# Fitting a minibinder to a helicase ATP-binding domain

The surface this binder covers is a patch of largely hydrophobic strands, bordered by helices and loops that carry several charged side chains. It belongs to a helicase ATP-binding domain-containing protein from Didymodactylos carnosus.

Target sequence: MATKQTFVDYGLKEKLLMGIYEKGWKSPLCLQEATIMPTLAGRDILVRAKNGSGKTGAYAIPILENIDITKDDPQALVIVTYERALYVGQTSQQLSKHLGIKIMITSGTRVEDYIKPVHVVIVAPSAALHDLMDKSLLPFCNMIIFDGIRKKLVLLPQ

The binder has 64 residues, forming two helices and a tail.

Starting design: MTPAEIQEVLRQARARMDQLIELARLHAATGSEGMKRRYRREAQRIFDEAYQLLLDADVPDFPQ

In silico complex, binder last:
């Protein structure tokens, strides 16, 4: 509380840090200060926070830091509402532009055929999750995020 | 339910879903389509229950 954090303090990959600053994010918001390092350390997080609190950055930064680009299978699953899926996907793509991470965003209707690699999957509803299981997309996701369920954010890092 | 208890339920649900998804994949590889579908339906039920738990959970607002 007394000491304001900076994104540099988190020991992030240099190319992720580049993406953060290019996005225009200068310093972490209060929610991000409370959640980023515990998430990187493998702690589960459950919070309720209003829109505009920085929830997307709170999970996108640890997700992108933890992706092993040499693996072809999905490693993180982000479960969001329909209205947030594009924003979350675009934000994640902007942050990861130097990392070579492949992000799949489902529309919430049907999952299109995909070509690996896919490292991050953003799924709008539970019906889309069922389609993802049908197409064998999610065998080994290490990190699962729920965002936007009545303002709740859940991070389950493995 | 406390936030810690909610997190533990979600972690257990995740672990069981991962197990069922793996079983469905193994049965798909051997052509056992009926077992594949049964495991996937069970995984979906577990997910739906976890999602409902999150909808209903009383979680205090994050302080500013």
């Amino acid at each position: 509380m007394a000491t304001k954090q900076t994104f540099v303090d988190y020991g992030l990959k240099e190319k992720l840090l580049m993406g953060i600053y290019e996005k225009g994010w200068k310093s972490p918001l209060c929610l991000q200060e409370a959640t980023i390092m515990p998430t990187l350390a493998g702690r589960d997080i459950l919070v309720r926070a209003k829109n505009g609190s920085g929830k997307t950055g709170a999970y996108a930064i640890p997700i992108l830091e933890n992706i092993d680009i040499t693996k072809d299978d999905p490693q993180a699953l982000v479960i969001v509402t329909y209205e947030r899926a594009l924003y979350v996907g675009q934000t994640s793509q902007q942050l990861s532009k130097h990392l070579g991470i492949k992000i799949m965003i489902t529309s919430g209707t049907r999952v299109e055929d995909y070509i690996k690699p896919v490292h991050v999957v953003i799924v709008a509803p539970s019906a889309a999750l069922h389609d993802l299981m049908d197409k064998s997309l999610l065998p080994f996701c290490n990190m699962i995020i729920f965002d936007g369920i009545r303002k709740k954010l859940v991070l389950l890092p493995q | 339910m406390t936030p810690a208890e909610i997190q533990e339920v979600l972690r257990q649900a995740r672990a069981r879903m991962d197990q069922l998804i793996e079983l469905a994949r193994l049965h798909a590889a051997t052509g056992s389509e009926g077992m594949k579908r049964r495991y996937r339906r069970e995984a979906q039920r577990i997910f739906d229950e976890a999602y409902q738990l999150l909808l209903d959970a009383d979680v205090p607002d994050f302080p500013q």

Every structure and binding outcome here is a computed prediction, not a measurement. Each round mutates the best design so far and is compared with it, and only the mutations of an improved design carry forward.

## The two helices

Round 1. Binder Arg11 forms a salt bridge with target Asp44, while Arg14 and Ala57 hydrogen-bond to the target, at sites including Cys141 and Lys152 respectively. What do R11Y, R14K and A57Y do?

Prediction: The variant ties with the start in silico. Tyr11 hydrogen-bonds to target Asp44, Lys14 still bonds to target backbone, and Tyr57 meets target Leu46, suggesting an even trade.

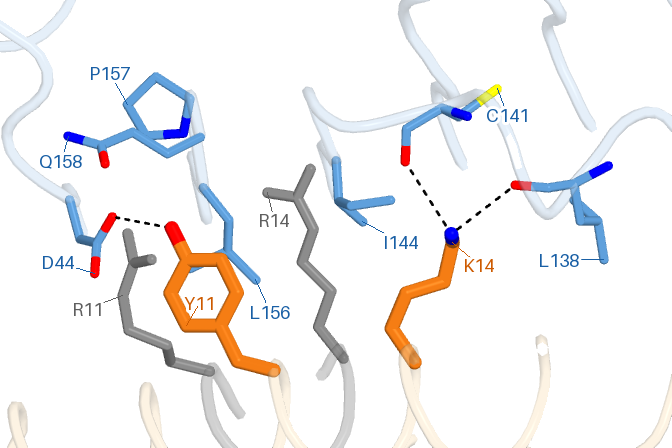
R14K and R11Y near target Asp44, Cys141 and Leu156, with old side chains gray, new ones orange and target residues blue. In every panel, a dashed line is a polar contact in that particular model; the text follows the consensus of the predictions, so the two can differ.

Round 2. Binder Arg25 rests on target Pro139, and Phe47 and Leu54 share the patch around target Phe146. How do R25M, F47P and L54E fare?

Prediction: They underperform badly in silico, and no reliable pose emerges. Proline probably disrupts the second helix, while glutamate would bring charge to a hydrophobic surface.

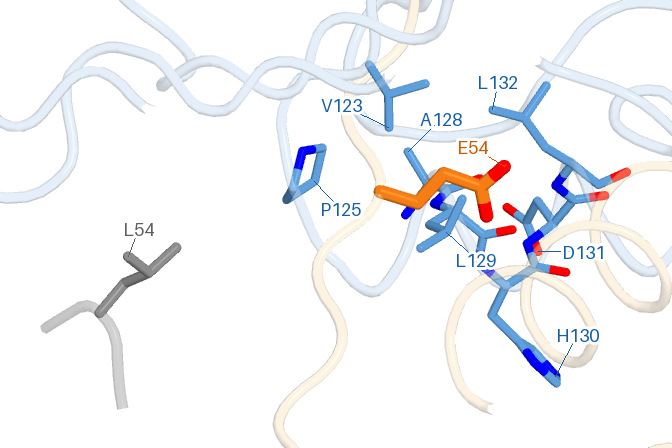
L54E, with the variant laid onto the earlier pose and target Pro125, Leu129 and His130 drawn.

Round 3. Binder Leu23 and Ala28 make no lasting target contact, while Tyr51 lies against target Phe146 and Ile149. What follows from L23N, A28Y and Y51W?

Prediction: This design greatly outperforms the start in silico and becomes the best so far. The pose shifts, Tyr28 reaches target Ser136, Pro139 and Phe140, and Trp51 adds target Pro125. Asn23 has no steady partner. The larger rings plausibly bury more surface, though no mutation is tested alone.

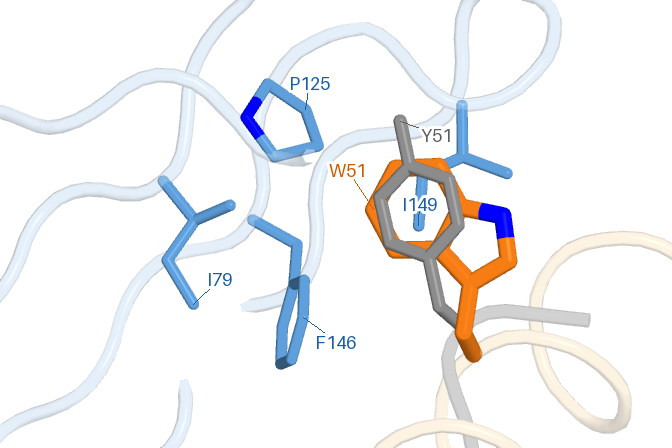
Y51W beside target Ile79, Pro125, Phe146 and Ile149.

Round 4. Binder Ile6 touches target Leu46, and Arg14 now pairs with target Asp44 and contacts Leu156 and Pro157. Do I6Q and R14V matter?

Prediction: Little changes in silico. Gln6 only grazes target Leu46, and Val14 sits against target Asp44, so the salt bridge appears dispensable.

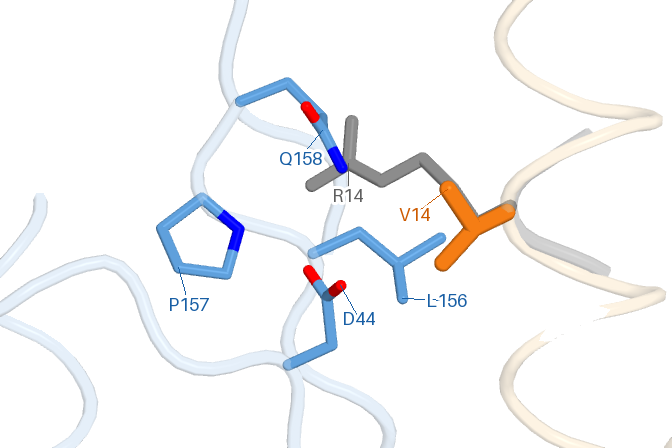
R14V near target Asp44, Leu156 and Pro157.

## The tail and the helix ends

Round 5. Binder Leu55 contacts target Ile149 and Arg150, and Phe62 in the tail covers target Cys30, Leu31 and Ala34. What comes of L55Y and F62L?

Prediction: The pair underperforms in silico. Tyr55 keeps the same neighbors, while Leu62 meets target Leu31 and Val47. Either bulk at position 55 or altered tail packing could be responsible.

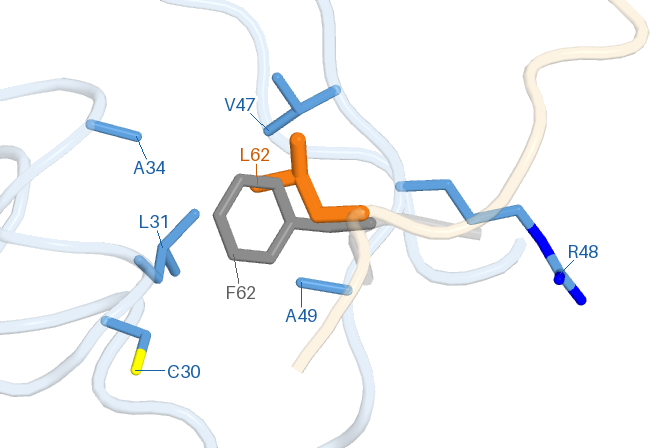
F62L near target Cys30, Leu31, Ala34 and Val47.

Round 6. Binder Arg25 hydrogen-bonds to the backbone of target Pro139, and the backbone of Ala57 bonds to target Lys152. How about R25L and A57Q?

Prediction: In silico, they underperform by a wide margin. Leu25 touches target Pro139 without the hydrogen bond, while Gln57 keeps its own bond and adds target Leu46. Position 57 accepts tyrosine in round 1, so losing Arg25 seems the likelier cause.

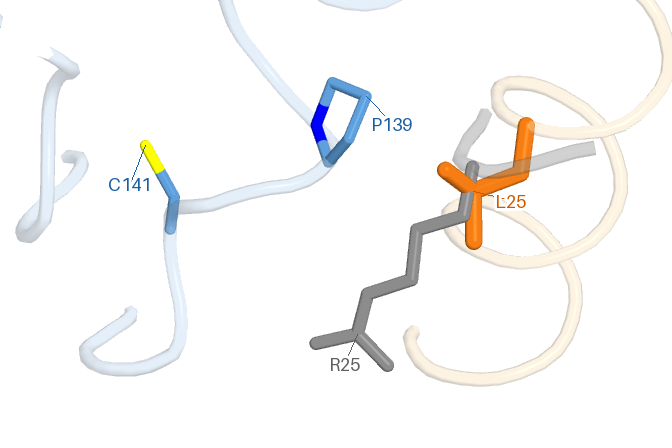
R25L beside target Pro139 and Cys141.

Round 7. Binder Leu54 nestles among target Phe146, Ile149 and Val154, and Phe62 covers the target helix around Leu31. What happens with L54M and F62S?

Prediction: The result is a draw in silico. Met54 retains leucine's partners, and Ser62 loses the ring's packing but still hydrogen-bonds to target Arg48. The ring seems optional, which casts some suspicion on L55Y in round 5.

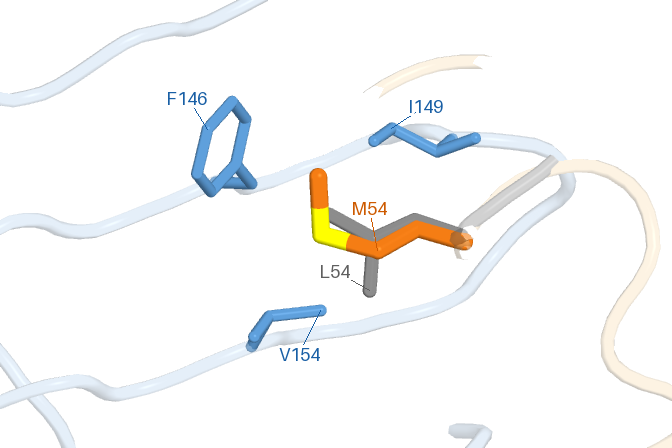
L54M among target Phe146, Ile149 and Val154.

## Along the helical face

Round 8. On the binder's first helix, Ile6, Leu20 and Arg25 contact target Leu46, Leu129 and Pro139 respectively. Where do I6V, L20K and R25Q lead?

Prediction: The variant underperforms severely in silico. Val6 keeps its contact, but Lys20 and Gln25 only brush the target. A charge near hydrophobic target Met133 and Leu138 may be costly, as may losing the Arg25 hydrogen bond again.

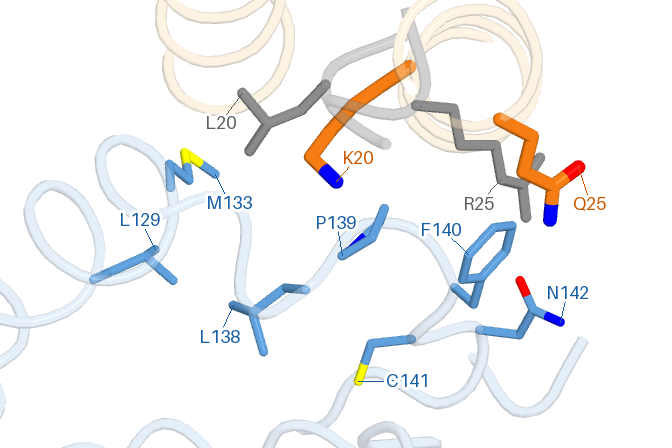
R25Q and L20K near target Leu129, Met133, Leu138 and Pro139.

Round 9. Binder Ile6 leans on target Leu46, and Gln44, in the second helix, on target Leu129. What is the effect of I6E and Q44Y?

Prediction: Performance in silico stays about level. Glu6 still reaches target Leu46 and Tyr44 adds target His130, while binder Tyr28 loses target Phe140. These changes may offset one another.

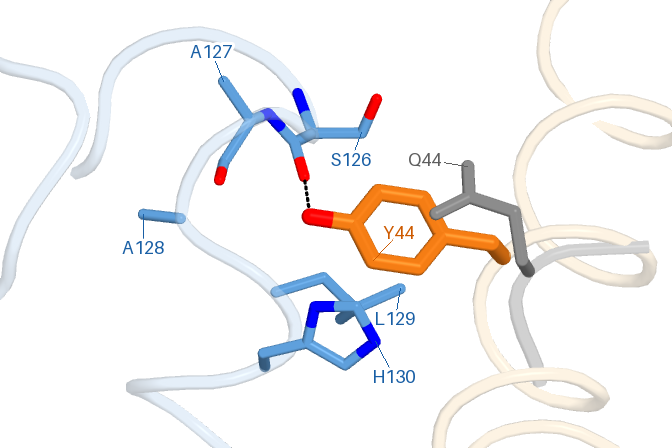
Q44Y beside target Leu129 and His130.

Round 10. Binder Ala43 faces target Met133, and Val59 in the tail tucks against target Leu46, Val47, Arg48 and Lys152. How do A43L and V59N compare?

Prediction: They strongly underperform in silico. Leu43 still meets target Met133, but Asn59 retains only target Leu46. A polar amide probably suits this site poorly, although crowding by Leu43 could contribute.

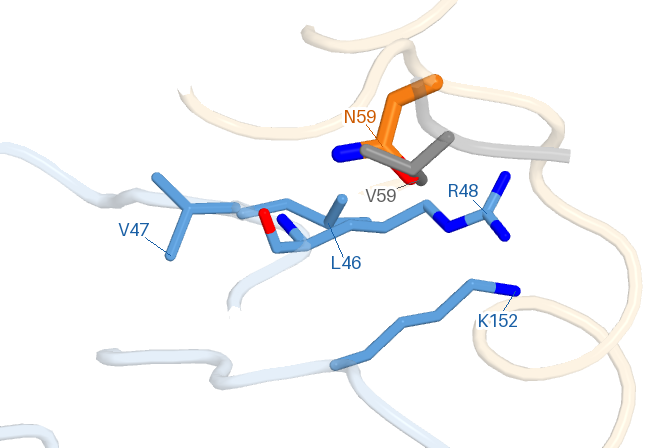
V59N near target Leu46, Val47, Arg48 and Lys152.

Round 11. Binder Tyr28 covers the target loop around Pro139, and Leu55 touches target Ile149 and Arg150. What do Y28A and L55A bring?

Prediction: The best design so far easily outperforms this variant in silico. Ala28 loses the loop, and Ala55 keeps target Ile149 but no longer packs against Arg150. Less buried surface at either site could explain the drop.

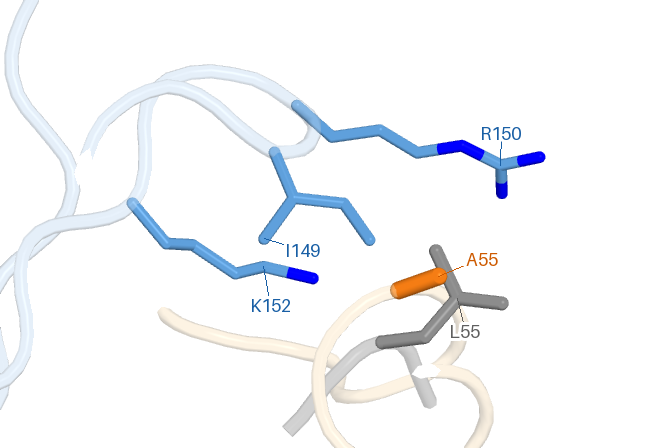
L55A beside target Ile149, Arg150 and Lys152.

## The target's strands and their edges

Round 12. Binder Leu10 lies along target Asp44, Ile45 and Leu46, Arg14 pairs with that aspartate, and Tyr39 skims target Met133. What about L10I, R14M and Y39A?

Prediction: Together they underperform heavily in silico. Ile10 and Ala39 keep similar contacts, and Met14 meets target Leu156 and Gln158. Binder Met17, Ile21 and Tyr28 all lose contacts, hinting at a disturbed first helix with no clear culprit.

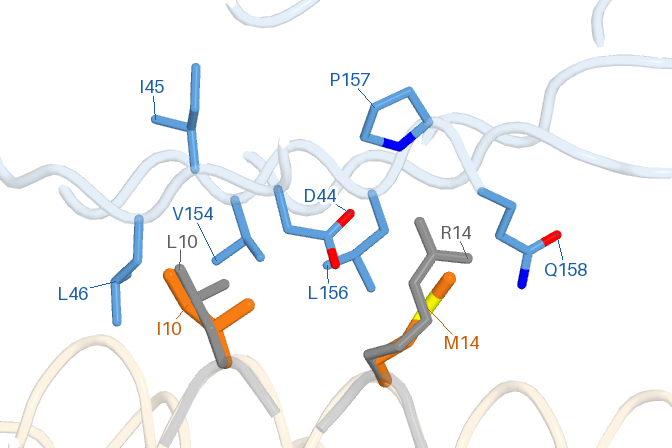
L10I and R14M near target Asp44, Leu46, Leu156 and Gln158.

Round 13. Binder Arg14 has its salt bridge to target Asp44, and Ile21 rests on target Ile144. How does R14V fare alongside I21W?

Prediction: This combination underperforms sharply in silico. The pose shifts, with Trp21 on target Met133 and Asp134, and Val14 on target Ile144 and Phe146. Since round 4 tolerates R14V, the likelier problem is that tryptophan is too large for isoleucine's place.

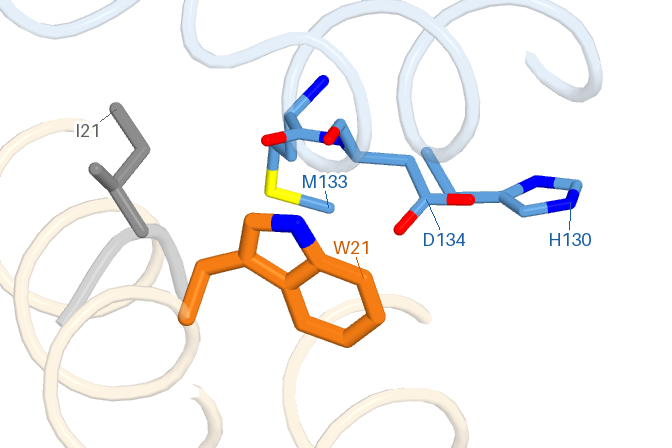
I21W near target His130, Met133 and Asp134, with the old binder laid onto the new pose.

Round 14. Binder Tyr39 grazes target Met133, Trp51 spans target Pro125, Phe146 and Ile149, and Val59 sits on the target strand around Val47. What results from Y39W, W51L and V59W?

Prediction: In silico, the design underperforms greatly. Trp39 settles on target Met133 and Trp59 keeps valine's partners, but Leu51 holds only target Phe146. Losing the broad ring at position 51 is a plausible cause, though added bulk elsewhere may matter.

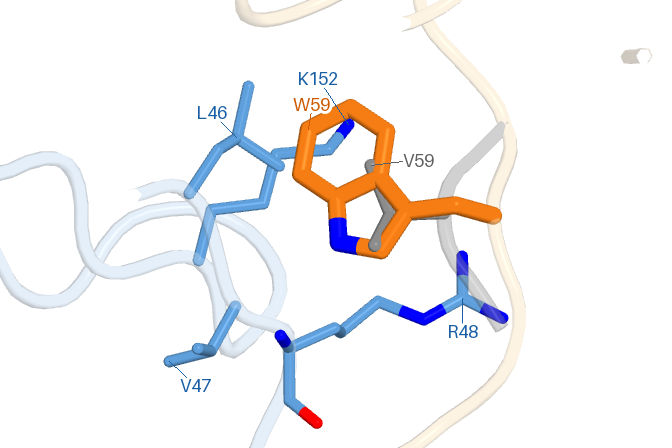
V59W beside target Leu46, Val47, Arg48 and Lys152.

Round 15. Binder Asp56, ending the second helix, lightly touches target Lys152, and the terminal Gln64 brushes target Cys30 and Lys50. What do D56L and Q64G do?

Prediction: The variant outperforms the best design so far in silico and replaces it. Leu56 still just skims target Lys152, and Gly64 has no steady partner. The contacts do not explain the gain.

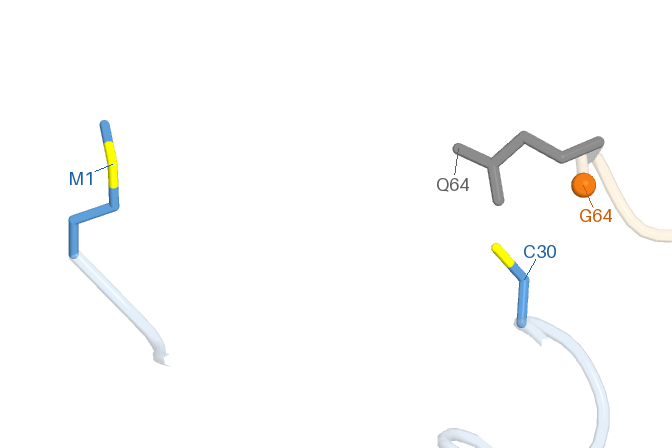
Q64G with target Met1 and Cys30.

Round 16. Binder Ile21 contacts target Leu138 and Ile144, and Leu54 contacts target Phe146, Ile149 and Val154. How do I21D and L54V turn out?

Prediction: They underperform by a large margin in silico. Asp21 hardly reaches the target, and Val54 packs only against target Val154. Both mutations give up hydrophobic contact, which probably accounts for the loss.

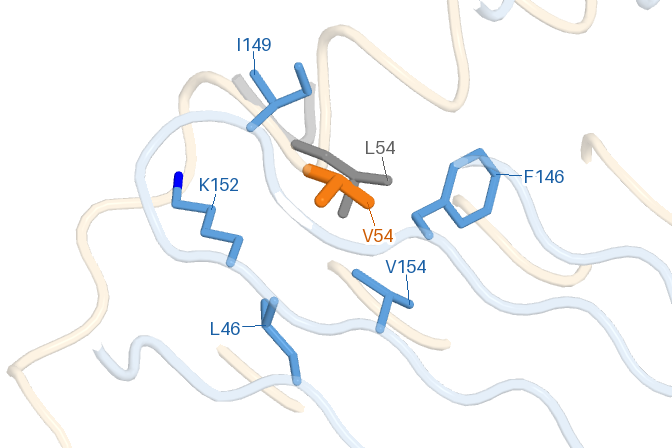
L54V near target Phe146, Ile149 and Val154.

## The whole interface

The overall best design comes from round 15 and carries L23N, A28Y, Y51W, D56L and Q64G. It far outperforms the start in silico, and its interface is modeled with confidence.

Final design: MTPAEIQEVLRQARARMDQLIENARLHYATGSEGMKRRYRREAQRIFDEAWQLLLLADVPDFPG

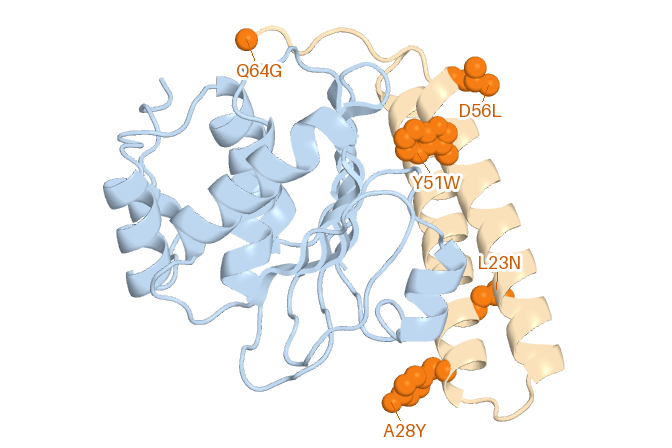
The final complex, with the target pale blue, the binder pale orange and side chains that differ from the start as orange spheres.

The predictions favor a hydrophobic binder face over target Ile144, Phe146 and Ile149: isoleucine at binder position 21, phenylalanine at 47, tryptophan at 51, leucine or methionine at 54, and leucine at 55. At the edges, they favor binder Arg25 and Tyr28 on the target's Pro139 loop, and binder Val59 on the strand around target Val47. Binder Leu56 and Gly64 are favored as a pair, for unclear reasons, while positions 6, 14 and 62 appear more forgiving.

The predictions argue against charge or shorter side chains in the hydrophobic center, proline within a helix, great bulk at binder position 21 and a polar residue at 59. Because every round combines mutations, each single-position preference remains an inference.